# Reading a minibinder's interface with a SpoVG protein

Target, an archaeal SpoVG family protein: MNITEVKIRKYENNATKGFASITFDDALVITGLTILEGKNGLFVSMPQTKGKDAEGKERWFDVCFPTSKEGRQAITDAVLEAYNKEAGSKKGIGRK

Starting binder, 81 residues: SSSSEEEEKAAELDKIATTLKKGIDKAKDKVKKEGDKAAGKEIFDEYTKKVKGSANFAQIYDEFKEDFDDVVDEALAEAKS

A model of the two together, with the target as the first chain:
Amino acid sequence: MNITEVKIRKYENNATKGFASITFDDALVITGLTILEGKNGLFVSMPQTKGKDAEGKERWFDVCFPTSKEGRQAITDAVLEAYNKEAGSKKGIGRK
Amino acid sequence: SSSSEEEEKAAELDKIATTLKKGIDKAKDKVKKEGDKAAGKEIFDEYTKKVKGSANFAQIYDEFKEDFDDVVDEALAEAKS
């Protein structure tokens, strides 16, 4: 599977820097990725949906996730590259 | 996920991240002053306890734990150099 498009929606709050969607092979879009700033730079949180566990406790459940380090890195690299290109921003690169 | 759910997730993650970042900063200052990583870890663990029950904690904790380790190693080297 190849990433064929990444769309960024910038959202400036403390640690949260934006949201992303990824298109694979011009055929499948995943949405709901979150871009976060840690102490050592930006990272990407995978899509989740809110629900309840068997005890009725509120939880966020994975909608999709990479099954390998290489897959996670490919998604992260594509999202952060697109984020840094958006409106000429370089803030995310310089933080780590 | 829709924009409302994304914003709710982001607000929770932001709260966790802000708390853990603060813990890292306090741990850094402690290690620089005392030259002791264990003192820094005690502080970071106290801040971790504040957010450990949050639904999204596990998703981002590993990233901040790596940040903590790097920051306190650097602070210790400065204190002992």

The binder lays helix 1, helix 3 and a loop against the target's strands and loops. The site includes the target's aromatic Phe19, Phe43 and Trp60, polar Thr34, Ser45 and Gln48, and loops around Thr16 and Lys39. All structures and effects on binding here are a prediction model's presumably reasonable guesses, not measurements.

Each mutant is compared with the baseline, the best design so far, and its mutations carry forward only if it becomes the new baseline. Mutated residues are the binder's; the partners they contact are the target's.

## Contacts along helices 1 and 3

What happens with Glu6 to Ser, Asp14 to Thr, Lys21 to Val and Ala55 to Val together? Glu6 pairs with target Arg9 and touches Phe19, Asp14 hydrogen-bonds to the Ala15 and Thr16 backbone, Lys21 lies along Glu37 to Lys39, and Ala55 touches Arg59.

Result: Predicted affinity decreases, and the model cannot place the binder reliably. Lost polar contacts may matter, but no mutation can be singled out.

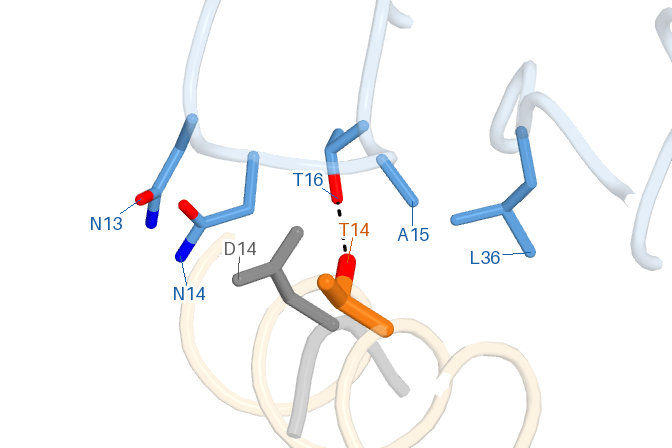
Asp14 to Thr near target Asn13 to Thr16, with the old side chain gray, the new one orange and target residues blue. Dashes in these pictures mark polar contacts in a single prediction; some don't hold up in repeat predictions, and the text doesn't count them.

Phe64 rests against target Gly38 and Phe43. What does adding a hydroxyl, Phe64 to Tyr, do?

Result: The mutant underperforms in silico. Its placement is uncertain, so contacts offer no explanation.

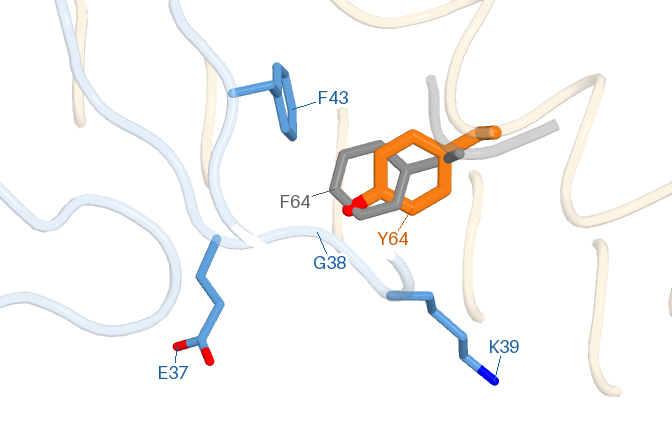
Phe64 to Tyr beside target Gly38 and Phe43.

Asp67 hydrogen-bonds to the backbone of target Lys39 and touches Asn40. How does Asp67 to Tyr fare?

Result: It is predicted to bind more weakly, with no dependable arrangement. A small acid may suit this lysine-bearing loop better than a bulky ring.

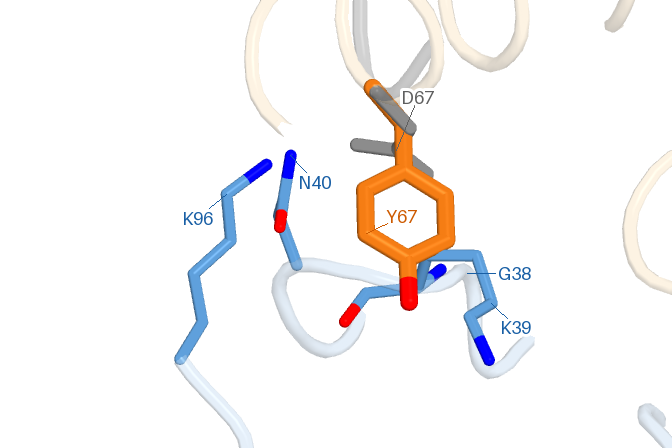
Asp67 to Tyr, laid onto the earlier design's pose, near target Lys39 and Asn40.

Leu13 sits against target Thr34 and Leu36. What follows from Leu13 to Phe?

Result: A predicted loss, with the docking left uncertain. Leucine's size and shape may fit these strands better.

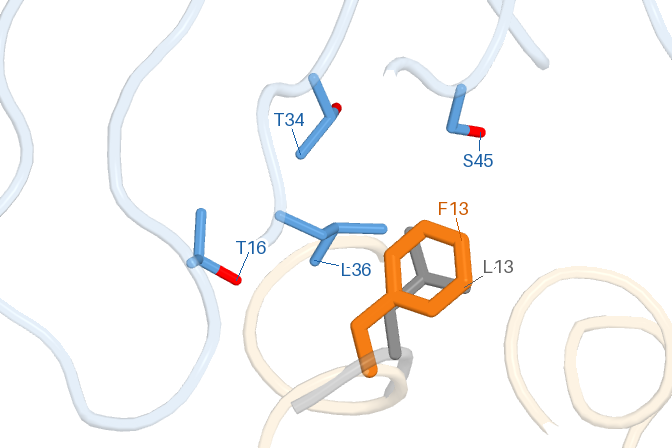
Leu13 to Phe beside target Thr34 and Leu36.

Glu6 forms a salt bridge with target Arg9 and touches Phe19. What about Glu6 to Ile?

Result: The model finds binding less likely and settles on no clear complex. Isoleucine gives up the salt bridge, and its short, branched shape may supply little in return.

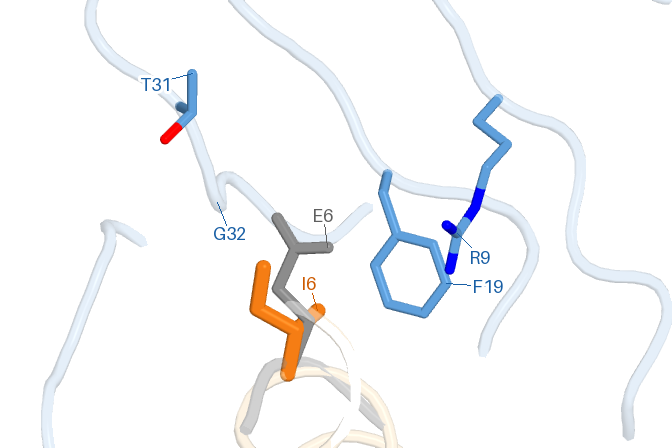
Glu6 to Ile near target Arg9 and Phe19.

## The polar strand surface and its neighbors

How do Lys9 to Arg, Gln59 to Ser, Glu63 to His and Phe64 to Tyr fare together? Lys9 and Gln59 both hydrogen-bond to target Ser45 and the Met46 backbone, while Glu63 and Phe64 touch Phe43.

Result: Predicted affinity increases, making this the new baseline. Binder Arg9 keeps lysine's bonds and adds Thr34 and Gln48, while Ser59 only grazes Ser45. His63 and Tyr64 touch Phe43, and Tyr64 bonds to the Glu37 backbone. Arginine's broad hydrogen-bonding group plausibly helps, but is not tested separately. Tyr64 underperformed alone, so its effect may depend on its neighbors.

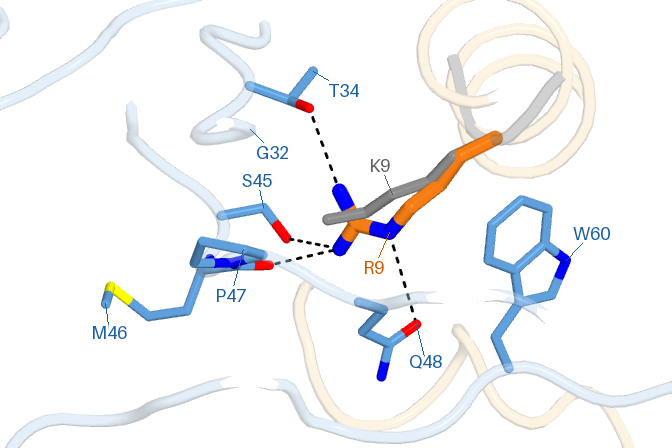
Lys9 to Arg among target Thr34, Ser45, Met46, Gln48 and Trp60.

Glu7 touches target Tyr11, Glu12 bonds to Trp60, Lys21 touches Lys39, and Asp25 forms a salt bridge with that lysine. What comes of Glu7 to Asp, Glu12 to Thr, Lys21 to Tyr and Asp25 to Lys?

Result: Predicted affinity falls sharply, and no trustworthy complex emerges. Putting a positive charge opposite target Lys39 is one possible cause.

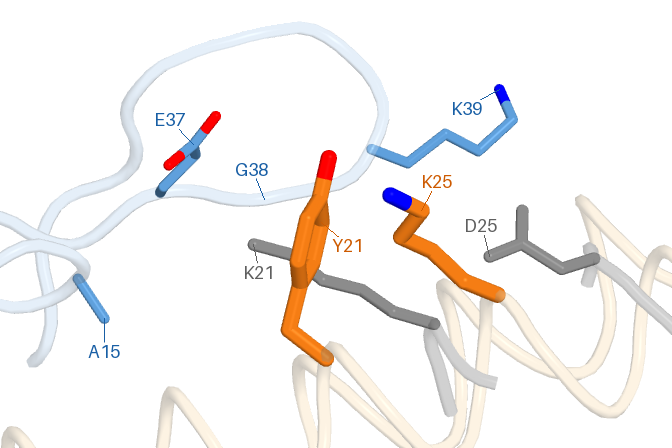
Lys21 to Tyr and Asp25 to Lys near target Glu37 to Lys39.

Glu8 touches target Trp60 and pairs with Lys50, but also lies near the like-charged Glu58. What does Glu8 to Gly do?

Result: This mutant is predicted to bind more weakly. Gly8 makes no lasting target contact. The lost interactions probably outweigh any relief from repulsion, and glycine may loosen the helix.

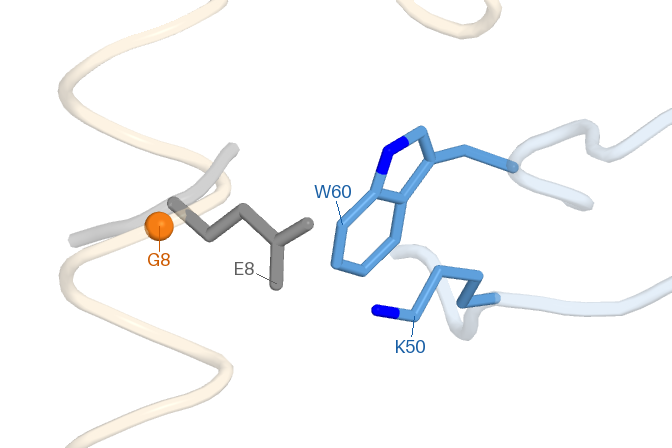
Glu8 to Gly beside target Lys50 and Trp60.

Consider Glu7 to Asp, Leu13 to Asn, Asp25 to Ala and Ile60 to Met. The old residues contact target Tyr11, Thr34 and Leu36, Lys39, and Phe43, respectively. What is the effect?

Result: The mutant underperforms in silico and has no reliable placement. Losing leucine's nonpolar surface or the Asp25 salt bridge could contribute.

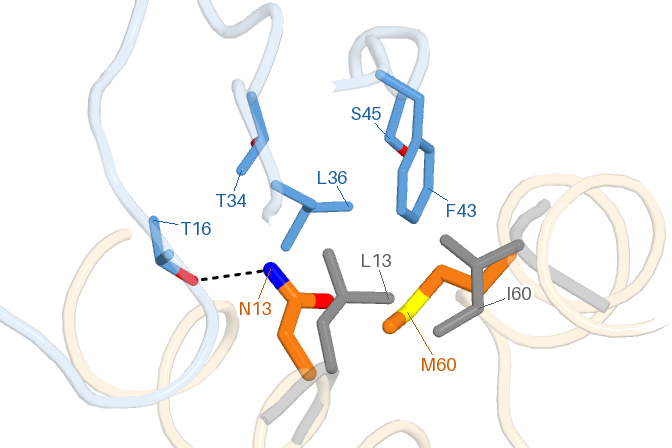
Leu13 to Asn and Ile60 to Met near target Thr34, Leu36 and Phe43.

## The target's Lys39 loop and Trp60 strand

Binder Lys21 lies against target Lys39. How does Lys21 to Leu compare?

Result: It is predicted to bind far more tightly and becomes the baseline. Leu21 touches Gly38 and Lys39. Elsewhere, binder Asp14 gains a bond to Asn14, Ile60 reaches Leu36 and Val71 reaches Lys39, while Tyr64 leaves Gly38. Leucine probably removes repulsion while covering the target lysine's hydrocarbon stem. Valine and tyrosine also remove the charge, but appeared only in losing combinations, so their own effects are unknown.

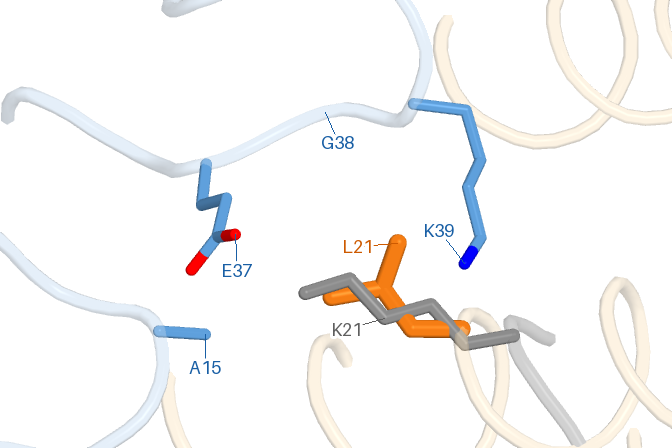
Lys21 to Leu beside target Gly38 and Lys39.

Glu5 bonds to target Thr49 and the Lys50 backbone, Glu8 pairs with Lys50, and Tyr64 and Asp67 bond to the backbone of Glu37 and Lys39, respectively. What happens with Glu5 to Arg, Glu8 to Ser, Tyr64 to Val and Asp67 to Leu?

Result: A large predicted loss, with no convincing arrangement. Removing polar contacts at both ends of the interface is a plausible reason.

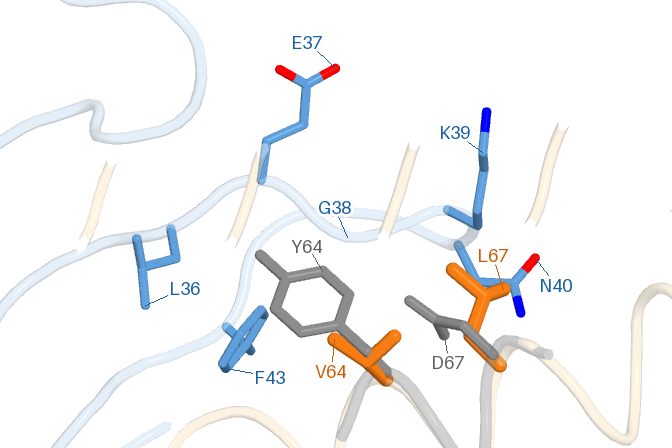
Asp67 to Leu and Tyr64 to Val, laid onto the earlier design's pose, near target Glu37, Lys39 and Phe43.

What about Arg9 to Asn, Ala55 to His, Ile60 to Phe and His63 to Trp? Binder Arg9 bonds to target Thr34, Ser45, Met46 and Gln48, Ala55 touches Arg59 and Trp60, and Ile60 and His63 touch Phe43.

Result: By the model, binding is much less likely. His55 adds backbone bonds to Trp60 and Phe61, Phe60 keeps isoleucine's partners, and Trp63 reaches Leu42. However, Asn9 retains only Gln48 and Trp60, and binder Glu12 loses its Trp60 bond. The added contacts apparently cannot offset these losses.

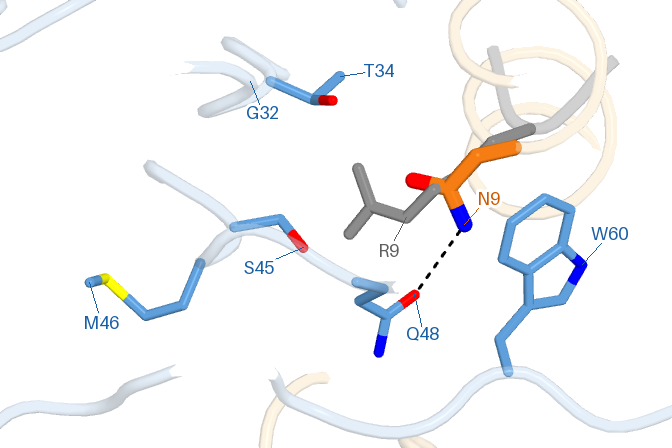
Arg9 to Asn near target Thr34, Ser45, Gln48 and Trp60.

## Edges and center of the site

Glu7 now has no stable partner, Asp14 bonds to target Asn14, Ala15 and Thr16, Ala55 touches Arg59 and Trp60, and Tyr64 meets Glu37 and Phe43. How do Glu7 to Asp, Asp14 to Glu, Ala55 to Leu and Tyr64 to Val fare?

Result: The mutant badly underperforms in silico, and its position is unresolved. Glutamate may be too long for aspartate's bonds, though losing the tyrosine could matter as much.

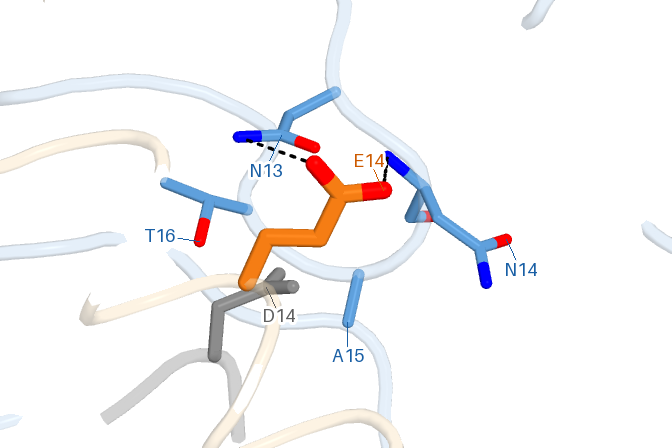
Asp14 to Glu beside target Asn13 to Thr16.

Glu6 still contacts target Arg9 and Phe19, and Asn56 leans on Trp60. What follows from Glu6 to Met with Asn56 to Ala?

Result: Predicted affinity increases greatly, giving a new baseline. Met6 trades the salt bridge for contact with Gly32 and keeps Phe19, while Ala56 just brushes Trp60. Binder Ala55 gains Glu58, Ser59 bonds to Gln48, and Ile60 loses Leu36. Flexible methionine may fit where isoleucine did not, or the smaller Ala56 may let the loop settle; the two effects are not separated.

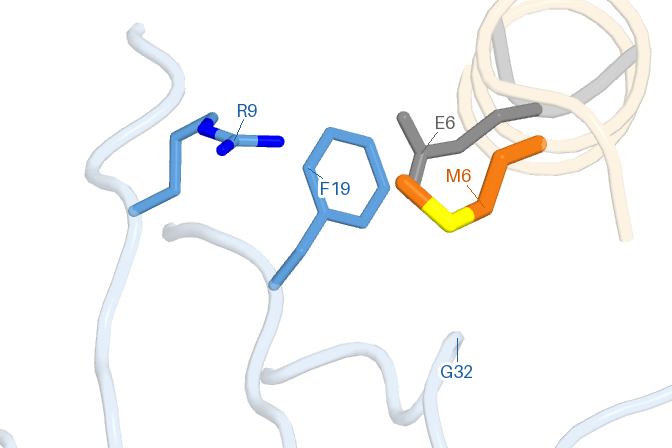
Glu6 to Met near target Arg9, Phe19 and Gly32.

Leu13 remains against target Thr34 and Leu36. What does Leu13 to Tyr do?

Result: It is predicted to bind more weakly. Tyr13 keeps those contacts and bonds to Ser45 and Gln48, but binder Arg9 loses its bonds to both side chains and to Met46, turning to the Gly32 and Gln48 backbone. Tyrosine seems to compete with arginine. The phenylalanine result also suggests that a ring fits poorly here.

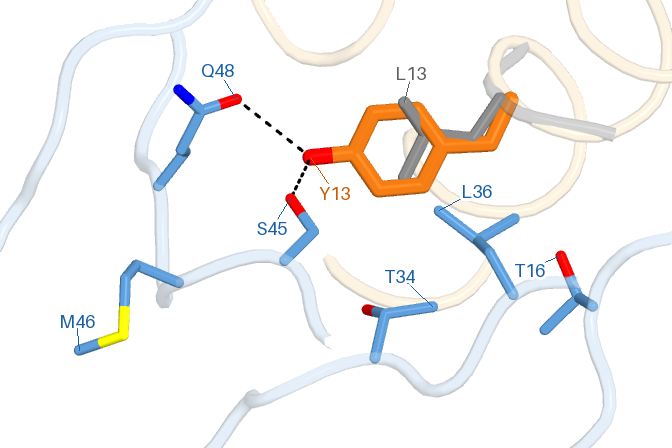
Leu13 to Tyr among target Thr34, Leu36, Ser45 and Gln48.

Met6 touches target Phe19 and Gly32, Ala55 touches Glu58 and Arg59, and helix 2 residues Lys41 and Thr48 have no regular target partner. What comes of Met6 to Glu, Lys41 to Glu, Thr48 to Val and Ala55 to Pro?

Result: Predicted affinity is essentially unchanged, and the baseline stays. Glu6 restores the salt bridge to target Arg9, Pro55 touches Glu58 and makes a backbone bond with Trp60, and the helix 2 positions stay out of contact. Methionine therefore seems dispensable, although offsetting effects are possible.

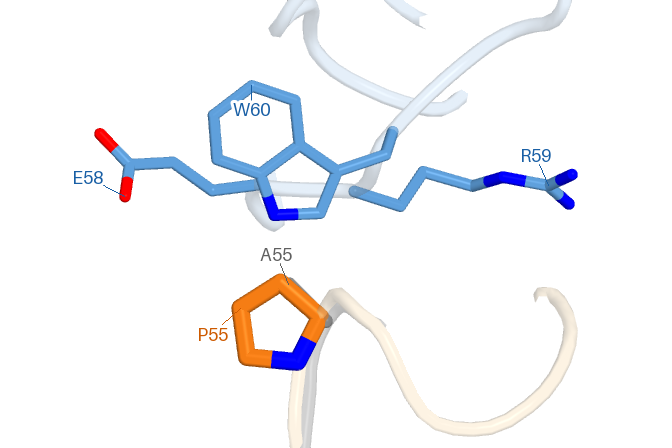
Ala55 to Pro beside target Glu58, Arg59 and Trp60.

Binder Arg9 bonds across the target's strands, Asp14 bonds to its Thr16 loop, Ile24 touches Lys39, and Ile60 touches Phe43. What happens with Arg9 to Ser, Asp14 to His, Ile24 to Glu and Ile60 to Met?

Result: Binding is far less likely by the model, which finds no credible placement. Disrupting both hydrogen-bond networks probably contributes.

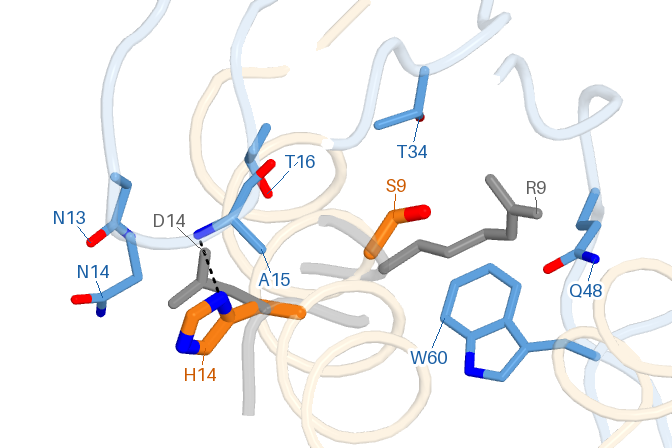
Asp14 to His and Arg9 to Ser near target Asn14, Thr16, Thr34 and Gln48.

How do Met6 to Lys, Arg9 to Glu, Glu12 to Tyr and Asp67 to Glu compare? The old residues contact target Phe19 and Gly32, the strand surface around Ser45, Trp60, and Lys39, respectively.

Result: The predicted loss is large. Lys6 sits near the like-charged target Arg9, Glu9 keeps only Gln48 and Trp60, and Tyr12 touches Trp60 without a hydrogen bond. Glu67 gains Gly38 and Asn40, but binder Leu13 and Asp14 lose contacts. Repulsion and the diminished central network are likely contributors.

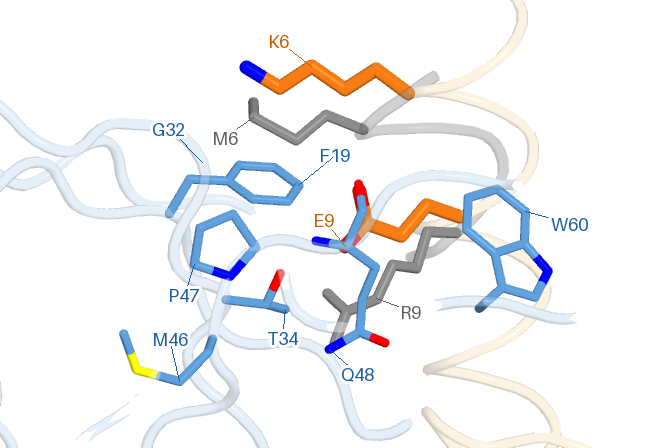
Arg9 to Glu and Met6 to Lys near target Phe19, Thr34, Gln48 and Trp60.

## What this target wants from a binder

The best design carries Met6, Arg9, Leu21, Ala56, Ser59, His63 and Tyr64 in place of the starting residues. It far outperforms the start in silico, with a confidently modelled interface.

Its sequence: SSSSEMEERAAELDKIATTLLKGIDKAKDKVKKEGDKAAGKEIFDEYTKKVKGSAAFASIYDHYKEDFDDVVDEALAEAKS

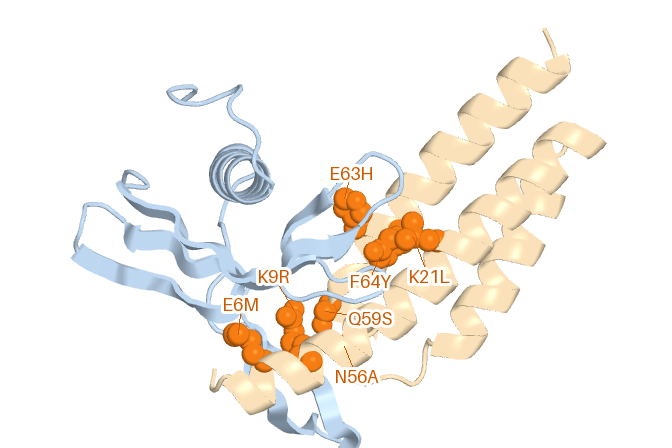
The whole final complex, target pale blue and binder pale orange, with side chains that differ from the start as orange spheres.

At the center, the predictions favor arginine at binder position 9, bonding to target Thr34, Ser45, Met46 and Gln48, with leucine beside it at 13. They favor leucine at 21 against the target's Lys39 loop, the clearest single predicted gain, and glutamate at 8 opposite Lys50. The best design also keeps short acids at 14 and 67 to bond to loop backbones, Glu5 and Glu12 against Trp60, and Ile60, His63 and Tyr64 against Phe43. Position 6 appears to accept methionine or glutamate, and alanine at 56 may help.

The predictions disfavor rings at 13, tyrosine at 67, glycine at 8, isoleucine at 6 and lysine at 21. Less certainly, since the evidence comes from combinations, they disfavor replacing binder Arg9 or Asp14, or placing lysine at 6 or 25 opposite the target's positive charges. New contacts appear to be a poor trade when they cost the central hydrogen bonds.